Interviewer: A tryptophan, flanked by histidine and proline, sits in a loop at this site on the ferredoxin subunit of toluene 1,2-dioxygenase from a BD1-7 clade bacterium.

The target sequence is MAFYPLERLINLKDGYRQTFVVNHKELMLVQVAGEHFVFQATCPHKHWPLMAGKIIGKTIECAKHGAQFSMETGLIATDDCSVDCGGLLVRPVVYEGAQIGIDVPASD

The starting nanobody, numbered sequentially, is QVQLQESGGGLVQAGGSLRLSCAVSGIIISKNDMYWYRQAPGKQRELVAIIALLGQKFYADSAKGRFTISRDNTKNTVYLQMDNLKPEDTAVYYCNAPRRSQQYWGQGTQVTVSS

This is the structural model for those sequences.
């Protein structure tokens, strides 16, 4: 596993949300109430962008269907989907030096 | 400093087409999700289209099949091609760039579709 930096700590504050591309996947970094979360940037149901979604406590609500997912666990908090949505892929946050990021598989 | 400037709005008859442009400075559009919103008089602002970092495009149901979002990374400009326009598309259209803790908006461009 190798550290992949996403953002510098000096740029983080409550209300932060930004998307990043890591290994051809879009991930979203969020700060709410002093806590940081990293997760897939699209809703599991129909891949709607979560950047347009509403954050309610530690959940994010998909703007398309209103399904809510825990940003901490990835588990669906409300099941408003007409189809099984599965869970949200959540990445453990890693801190290294003055940066926040995630661990990614080493290429070797 | 971040600036977004929309252009290309105007008056058009139903069934017509318009192409909106959003010239962006202070943000590299290939490194940011870019959005189009619209707001009709007396209504809440609504999402129209999104172009994500990898170039994937998403549309509100009201726009799907008629509108196309695109970008030119060399001009740092986002476009909204609007075809088969209807009177209910009459609104001020806004370009939007959410970045970190900020929401950046253009001034809007008026689109008016007459029957």
């Amino acid at each position: 596993m190798a550290f992949y930096p996403l953002e510098r700590l000096i740029n983080l504050k409550d209300g932060y949300r930004q998307t990043f591309v890591v290994n051809h996947k879009e991930l979203m970094l969020v700060q709410v109430a002093g806590e940081h979360f990293v997760f897939q940037a699209t809703c599991p149901h129909k891949h709607w962008p979560l950047m347009a979604g509403k954050i309610i406590g530690k959940t994010i609500e998909c703007a398309k269907h209103g399904a809510q997912f825990s940003m901490e666990t990835g588990l669906i908090a409300t099941d408003d989907c007409s189809v099984d949505c599965g869970g949200l892929l959540v990445r453990p946050v890693v801190y290294e030096g003055a940066q926040i990021g995630i661990d990614v598989p080493a290429s070797d | 400093q971040v600036q977004l400037q929309e252009s290309g709005g105007g008056l058009v008859q139903a069934g017509g087409s318009l192409r909106l442009s959003c010239a962006v400075s202070g943000i590299i559009i290939s490194k940011n999700d870019m959005y189009w919103y619209r707001q009709a008089p007396g209504k809440q602002r609504e999402l129209v289209a999104i172009i994500a970092l990898l170039g994937q495009k998403f549309y509100a149901d009201s726009a799907k099949g008629r509108f196309t979002i695109s970008r030119d990374n060399t001009k740092n400009t986002v476009y909204l091609q609007m075809d088969n326009l209807k009177p209910e598309d009459t609104a001020v259209y806004y370009c939007n760039a959410p970045r970190r803790s900020q929401q950046y908006w253009g001034q809007g461009t008026q689109v008016t579709v007459s029957s």

How do the two meet?

Designer: That tryptophan, target W48, lies against binder L47 and F58, while the CDR loops also reach target strands around Q18 and E26. All structures here are modeled, and every verdict on binding is a forecast drawn from them rather than a measurement. Each trial is compared with the incumbent, the best design so far.

Interviewer: What happens with D33R, Y35H and R99N together?

Designer: In CDR1, D33 hydrogen-bonds to target T19 and sits near the like-charged E26, while Y35 grazes target M51 and A52. In CDR3, R99 brushes target R17 and Q18. The trio is predicted to diminish binding sharply. No reliable pose emerges, so no single mutation can be blamed.

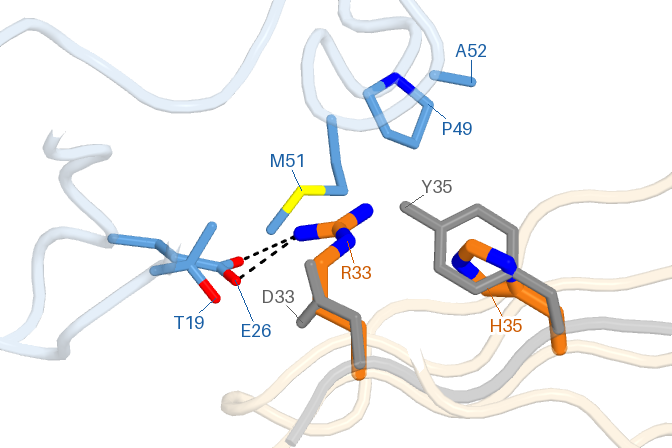
D33R and Y35H are shown near target T19, E26 and M51, with old side chains gray, new ones orange and target residues blue. Throughout, dashed lines are the polar contacts of just the one model drawn; only those that persist from model to model count as bonds in the text.

Interviewer: And I50V, L53F and S101E?

Designer: I50 in CDR2 rests on target P49. L53 lies across target T19, F20 and V21, with a backbone hydrogen bond to E26, and S101 in CDR3 touches target K13. These mutations are predicted to diminish binding greatly, leaving the pose uncertain. Phenylalanine may crowd the strand, though the other changes could equally be responsible.

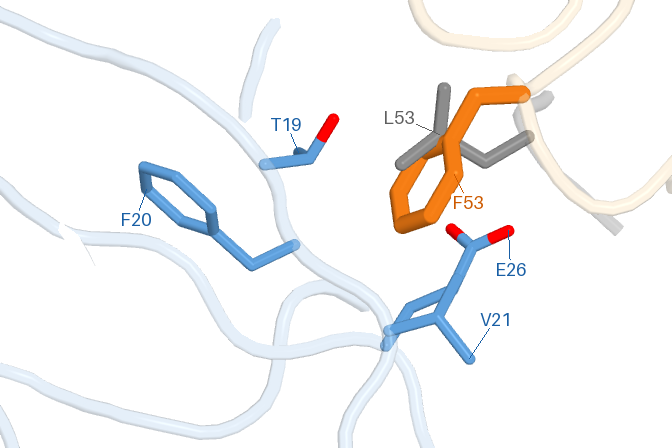
L53F is laid onto the earlier pose beside target T19, F20, V21 and E26.

Interviewer: What about L54F?

Designer: This CDR2 leucine nestles against target V21 and E26 and makes a backbone hydrogen bond to the latter. Phenylalanine is predicted to diminish binding severely. The model finds no convincing placement, which suggests the spot needs leucine's particular size and shape.

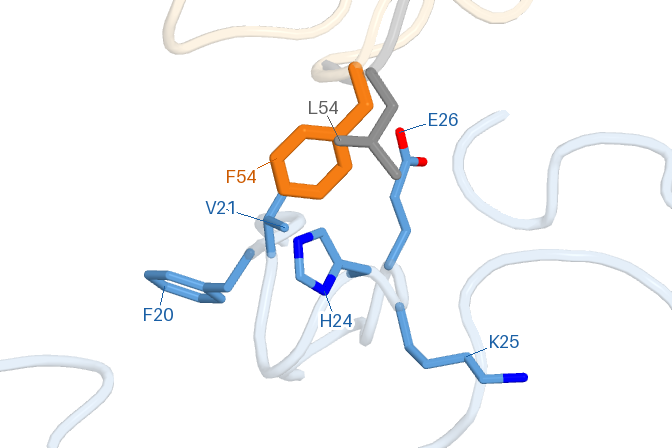
L54F is overlaid on the earlier pose near target V21, H24 and E26.

Interviewer: How does Y59L fare?

Designer: Y59, in CDR2, only skims target W48. The swap is predicted to diminish binding. Leucine still skims W48, and now the target's K64 too, so the contacts offer little explanation.

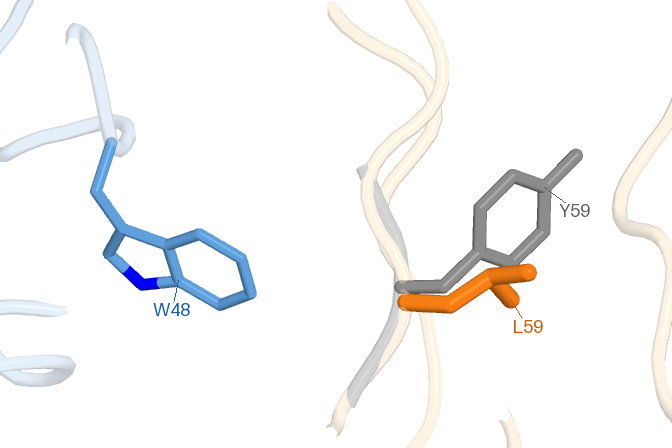
Y59L appears beside target W48.

Interviewer: Suppose K31M, Y59V and R100E come together?

Designer: K31 in CDR1 brushes target Q18, and Y59 has its light touch on W48. R100 in CDR3 forms a salt bridge with target E7, leans on N11 and Y16, and makes backbone hydrogen bonds with R17 and Q18. The combination is predicted to diminish binding drastically, with no trustworthy pose. Glutamate would put a negative charge near target E7, a plausible cause that this trial cannot isolate.

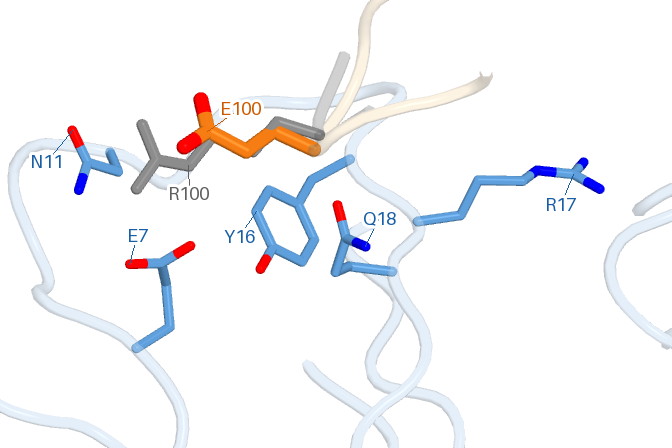
R100E is placed on the earlier pose among target E7, N11, Y16, R17 and Q18.

Interviewer: What does Q56T do?

Designer: Q56 is in CDR2 and has no lasting contact with the target. Threonine is predicted to boost binding, and this design becomes the incumbent. It makes no lasting contact either, so any benefit is presumably indirect, perhaps through the loop's shape.

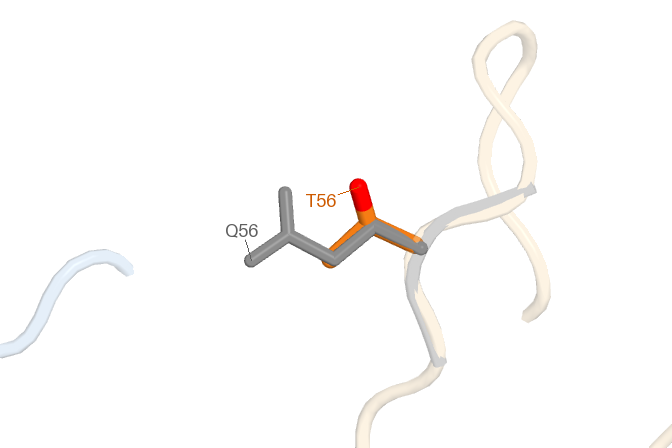
Q56T is shown with no target residue close enough to draw.

Interviewer: And N32S?

Designer: N32, in CDR1, hydrogen-bonds to target Q18. Shortening it to serine is predicted to diminish binding. The bond disappears, and framework L47 also comes off target W48. Serine may be too small for the position, but it is unclear whether either lost contact is the cause.

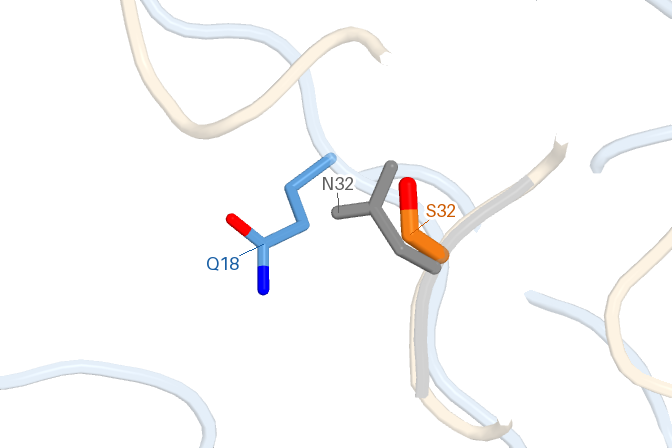
N32S is shown next to target Q18.

Interviewer: Where does R99Y lead?

Designer: R99 sits at the fringe of target R17 and Q18. Tyrosine there is predicted to diminish binding. It grazes only Q18, while binder Y35 settles on target M51 and the two K64 residues, one on each chain, move apart. Those shifts sound helpful, so they don't account for the result.

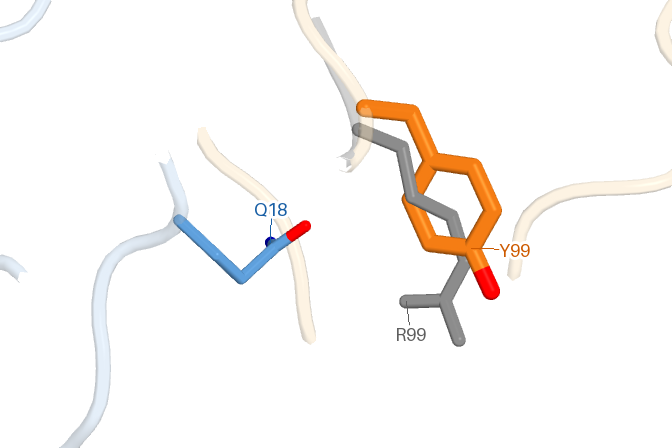
R99Y appears with target Q18.

Interviewer: What of L53Y, R100M and S101Y?

Designer: L53 covers target T19 through V21, and R100 holds its salt bridge to target E7 and its neighboring contacts. S101 touches target K13 and, in this incumbent, hydrogen-bonds to the backbone of Y16. The set is predicted to diminish binding steeply, and no dependable pose remains. Two bulky rings arrive as a positive charge leaves, and any of these could disrupt the fit.

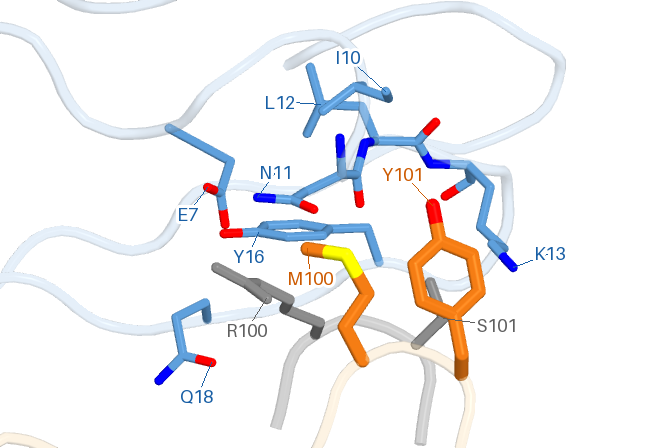
R100M and S101Y are superimposed on the earlier pose near target E7, N11, K13 and Y16.

Interviewer: How about A52M?

Designer: The binder's A52, in CDR2, only just reaches target E26. Methionine is predicted to boost binding, so it joins Q56T in the incumbent. It lies against target E26, T42 and P49, and binder F58 gains contact with target H47. The long, flexible side chain probably fills space that alanine leaves empty.

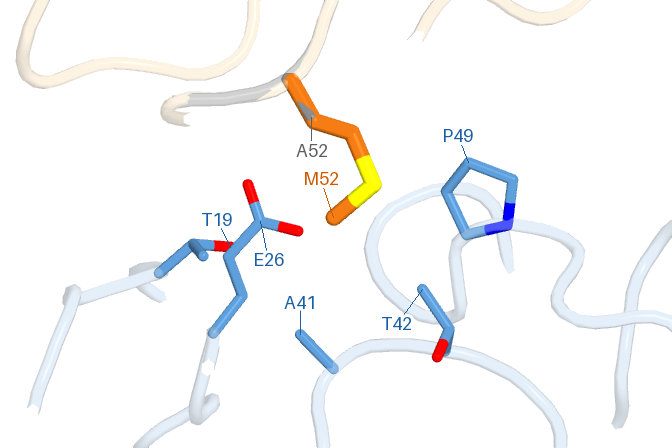
A52M is shown among target T19, E26, A41, T42 and P49.

Interviewer: What happens with R100T?

Designer: The arginine still pairs with target E7 and rests along N11 and Y16, its backbone bonded to the adjoining strand. By itself, this mutation is predicted to diminish binding heavily. The pose becomes unreliable. Threonine has neither the charge nor the reach for E7, which is probably part of the reason.

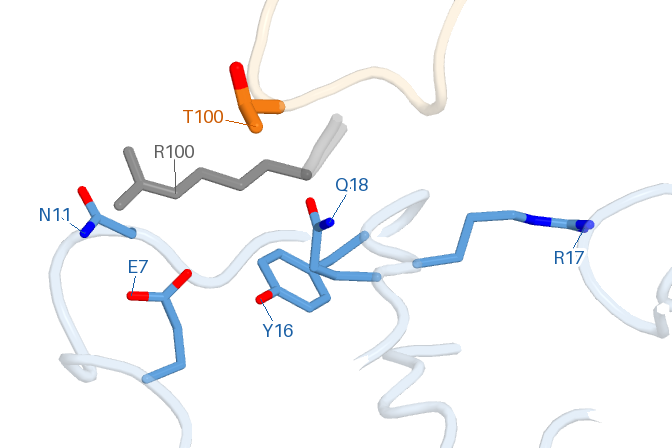
R100T is laid onto the earlier pose with target E7, N11, Y16, R17 and Q18.

Interviewer: And I29V, M52A and P98I together?

Designer: I29 in CDR1 has no persistent target contact, M52 lies against target E26, T42 and P49, and P98 in CDR3 brushes target Q18 and M51. The three are predicted to diminish binding by a wide margin. V29 stays clear of the target, and I98 meets target R17 and M51. Alanine at 52 hardly reaches target E26, which binder L53 now presses against and D33 approaches with like charge. Losing methionine is the likeliest cause, given the earlier A52M trial.

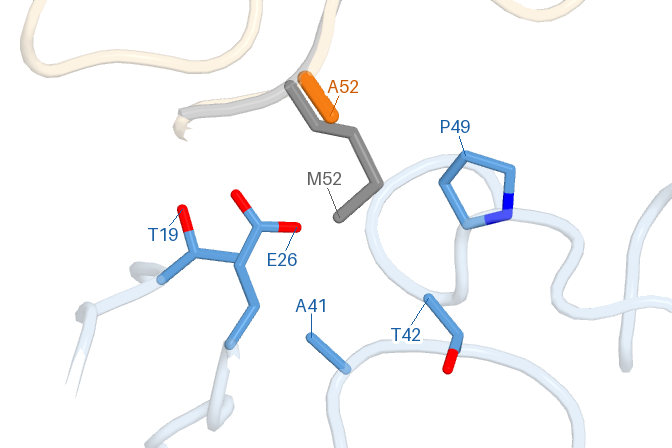
M52A appears among target T19, E26, A41, T42 and P49.

Interviewer: What about D33V, P98I and S101A?

Designer: D33 hydrogen-bonds to target T19, P98 brushes target Q18 and M51, and S101 touches target K13 and bonds to the Y16 backbone. Together they are predicted to boost binding, and all three enter the incumbent. V33 and I98 both contact target M51, I98 also meets R17, and A101 fits against K13 and G15, although binder M52 leaves target T42. Nonpolar contact around M51 may outweigh the lost hydrogen bonds, but the credit belongs to the group.

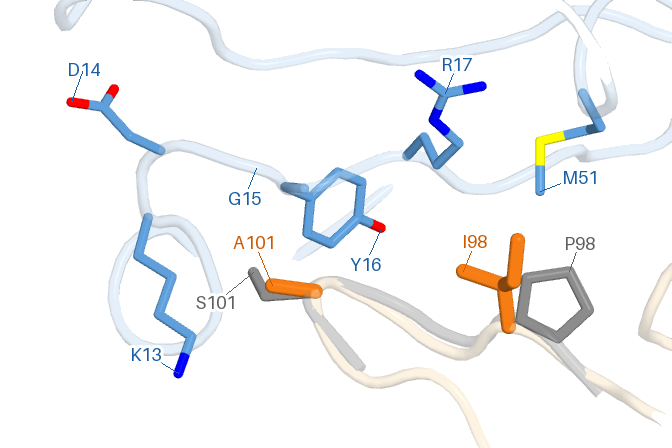
S101A and P98I are shown with target K13, G15, Y16, R17 and M51.

Interviewer: Does I28T change anything?

Designer: I28, in CDR1, makes no sustained contact with the target. The mutation is predicted to leave binding about the same, and the incumbent stays. Threonine makes none either, which fits a position outside the interface.

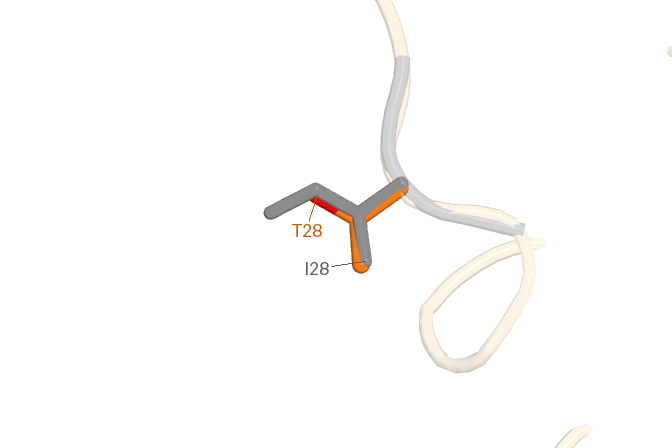
I28T is shown without target residues, none being near enough to draw.

Interviewer: How does R100S compare with the incumbent?

Designer: R100 again bridges to target E7, touches N11 and Y16, and makes backbone bonds with R17 and Q18. Serine is predicted to diminish binding. It keeps the backbone bonds and Y16 but loses E7 and N11, and binder N32 lets go of target Q18. So the arginine side chain seems to add something beyond the backbone pairing. The setback is milder than with threonine, though the incumbents differ.

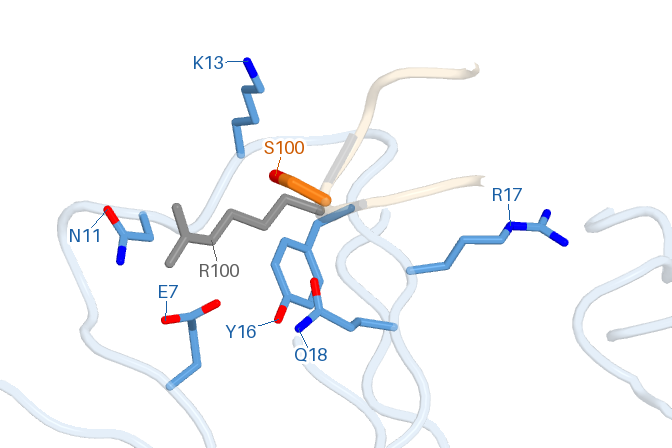
R100S appears among target E7, N11, Y16, R17 and Q18.

Interviewer: And N32I?

Designer: N32 has its hydrogen bond to target Q18. With isoleucine, predicted binding is essentially unchanged, so asparagine stays. I32 finds no steady partner, binder V33 leaves target M51, and binder L47 and I50 leave target W48. The contacts don't explain why this costs so little, but the bond to Q18 appears dispensable here.

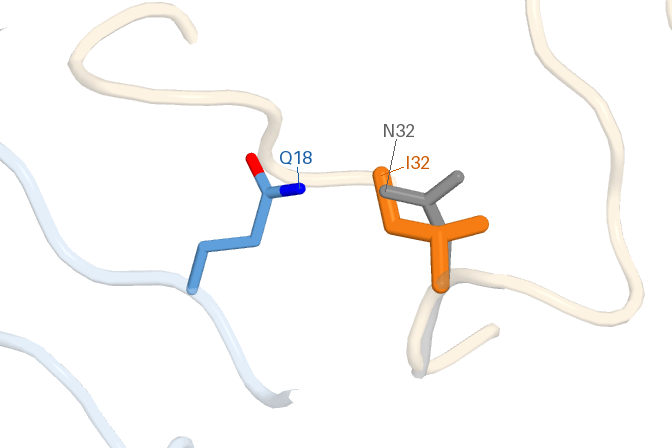
N32I is shown beside target Q18.

Interviewer: What comes of L54G, F58L and Y59R?

Designer: All three are in CDR2. L54 now touches target V21, H24 and E26, with its backbone bond to E26. F58 spans target H47, W48 and P49, and Y59 grazes target W48 and K64. These mutations are predicted to diminish binding dramatically, without a credible pose. Removing leucine's side chain and phenylalanine's ring probably weakens two patches at once, and arginine may repel target K64, but the effects cannot be separated.

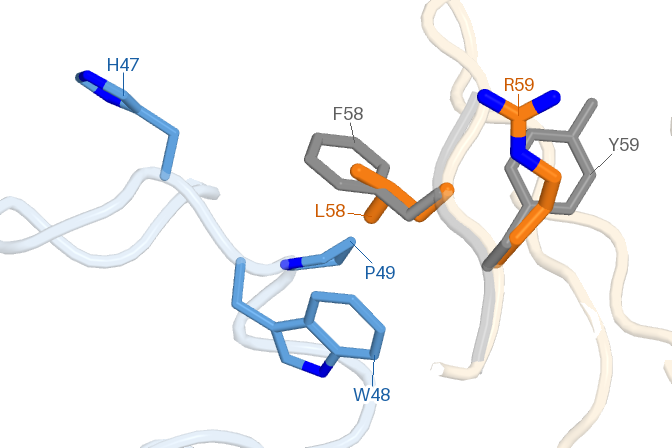
F58L and Y59R are overlaid on the earlier pose near target H47, W48 and P49.

Interviewer: What does V33I do?

Designer: V33 rests on target M51. The extra carbon is predicted to diminish binding. Isoleucine keeps M51 and also reaches target T19, so more contact is not automatically better. The space may be too tight for it.

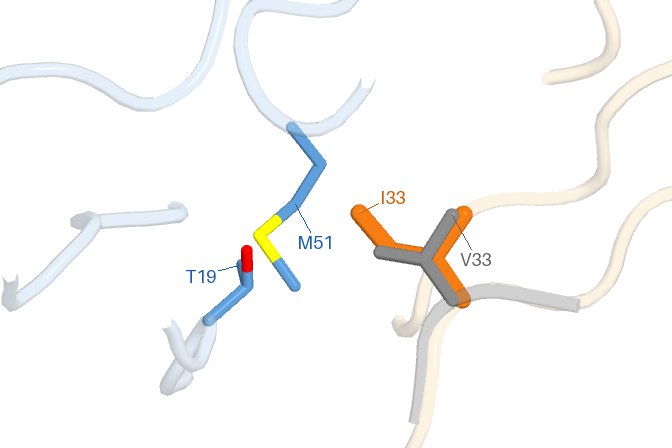
V33I is shown with target T19 and M51.

Interviewer: Which design comes out best overall?

Designer: The one carrying D33V, A52M, Q56T, P98I and S101A. It is predicted to boost binding greatly over the start, and its interface is modeled with confidence.

Its sequence is QVQLQESGGGLVQAGGSLRLSCAVSGIIISKNVMYWYRQAPGKQRELVAIIMLLGTKFYADSAKGRFTISRDNTKNTVYLQMDNLKPEDTAVYYCNAIRRAQQYWGQGTQVTVSS

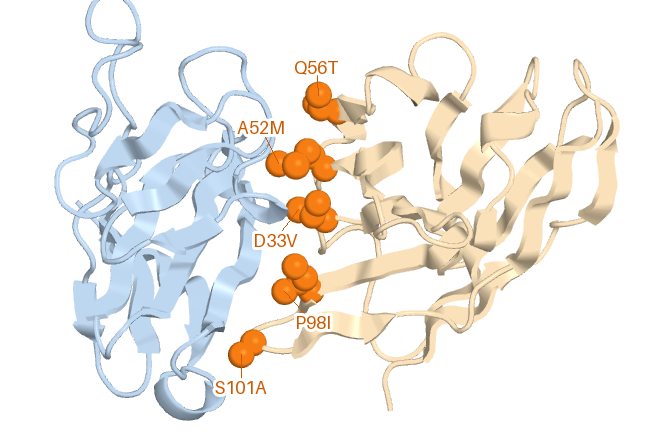
The whole final complex shows the target in pale blue and the binder in pale orange, with side chains that differ from the start as orange spheres.

Interviewer: So what does this target want from a binder?

Designer: The predictions favor arginine at binder position 100, reaching target E7 while its backbone pairs with the strand at R17. They favor a nonpolar CDR2, with methionine at 52 between target E26 and P49, and leucines at 53 and 54 along the strand at V21. Binder L47, I50 and F58 cover the target's W48 loop, and D61 pairs with target K64, though none of these is tested alone. Valine at 33 and isoleucine at 98 against target M51, with a small alanine at 101, are favored as a set. Threonine at 56 is preferred for reasons the contacts don't reveal.

The predictions argue against shortening R100, putting phenylalanine at 54, returning 52 to alanine or enlarging V33 to isoleucine. They also disfavor serine at 32, leucine at 59 and tyrosine at 99, even though those positions lie at the edge of the interface.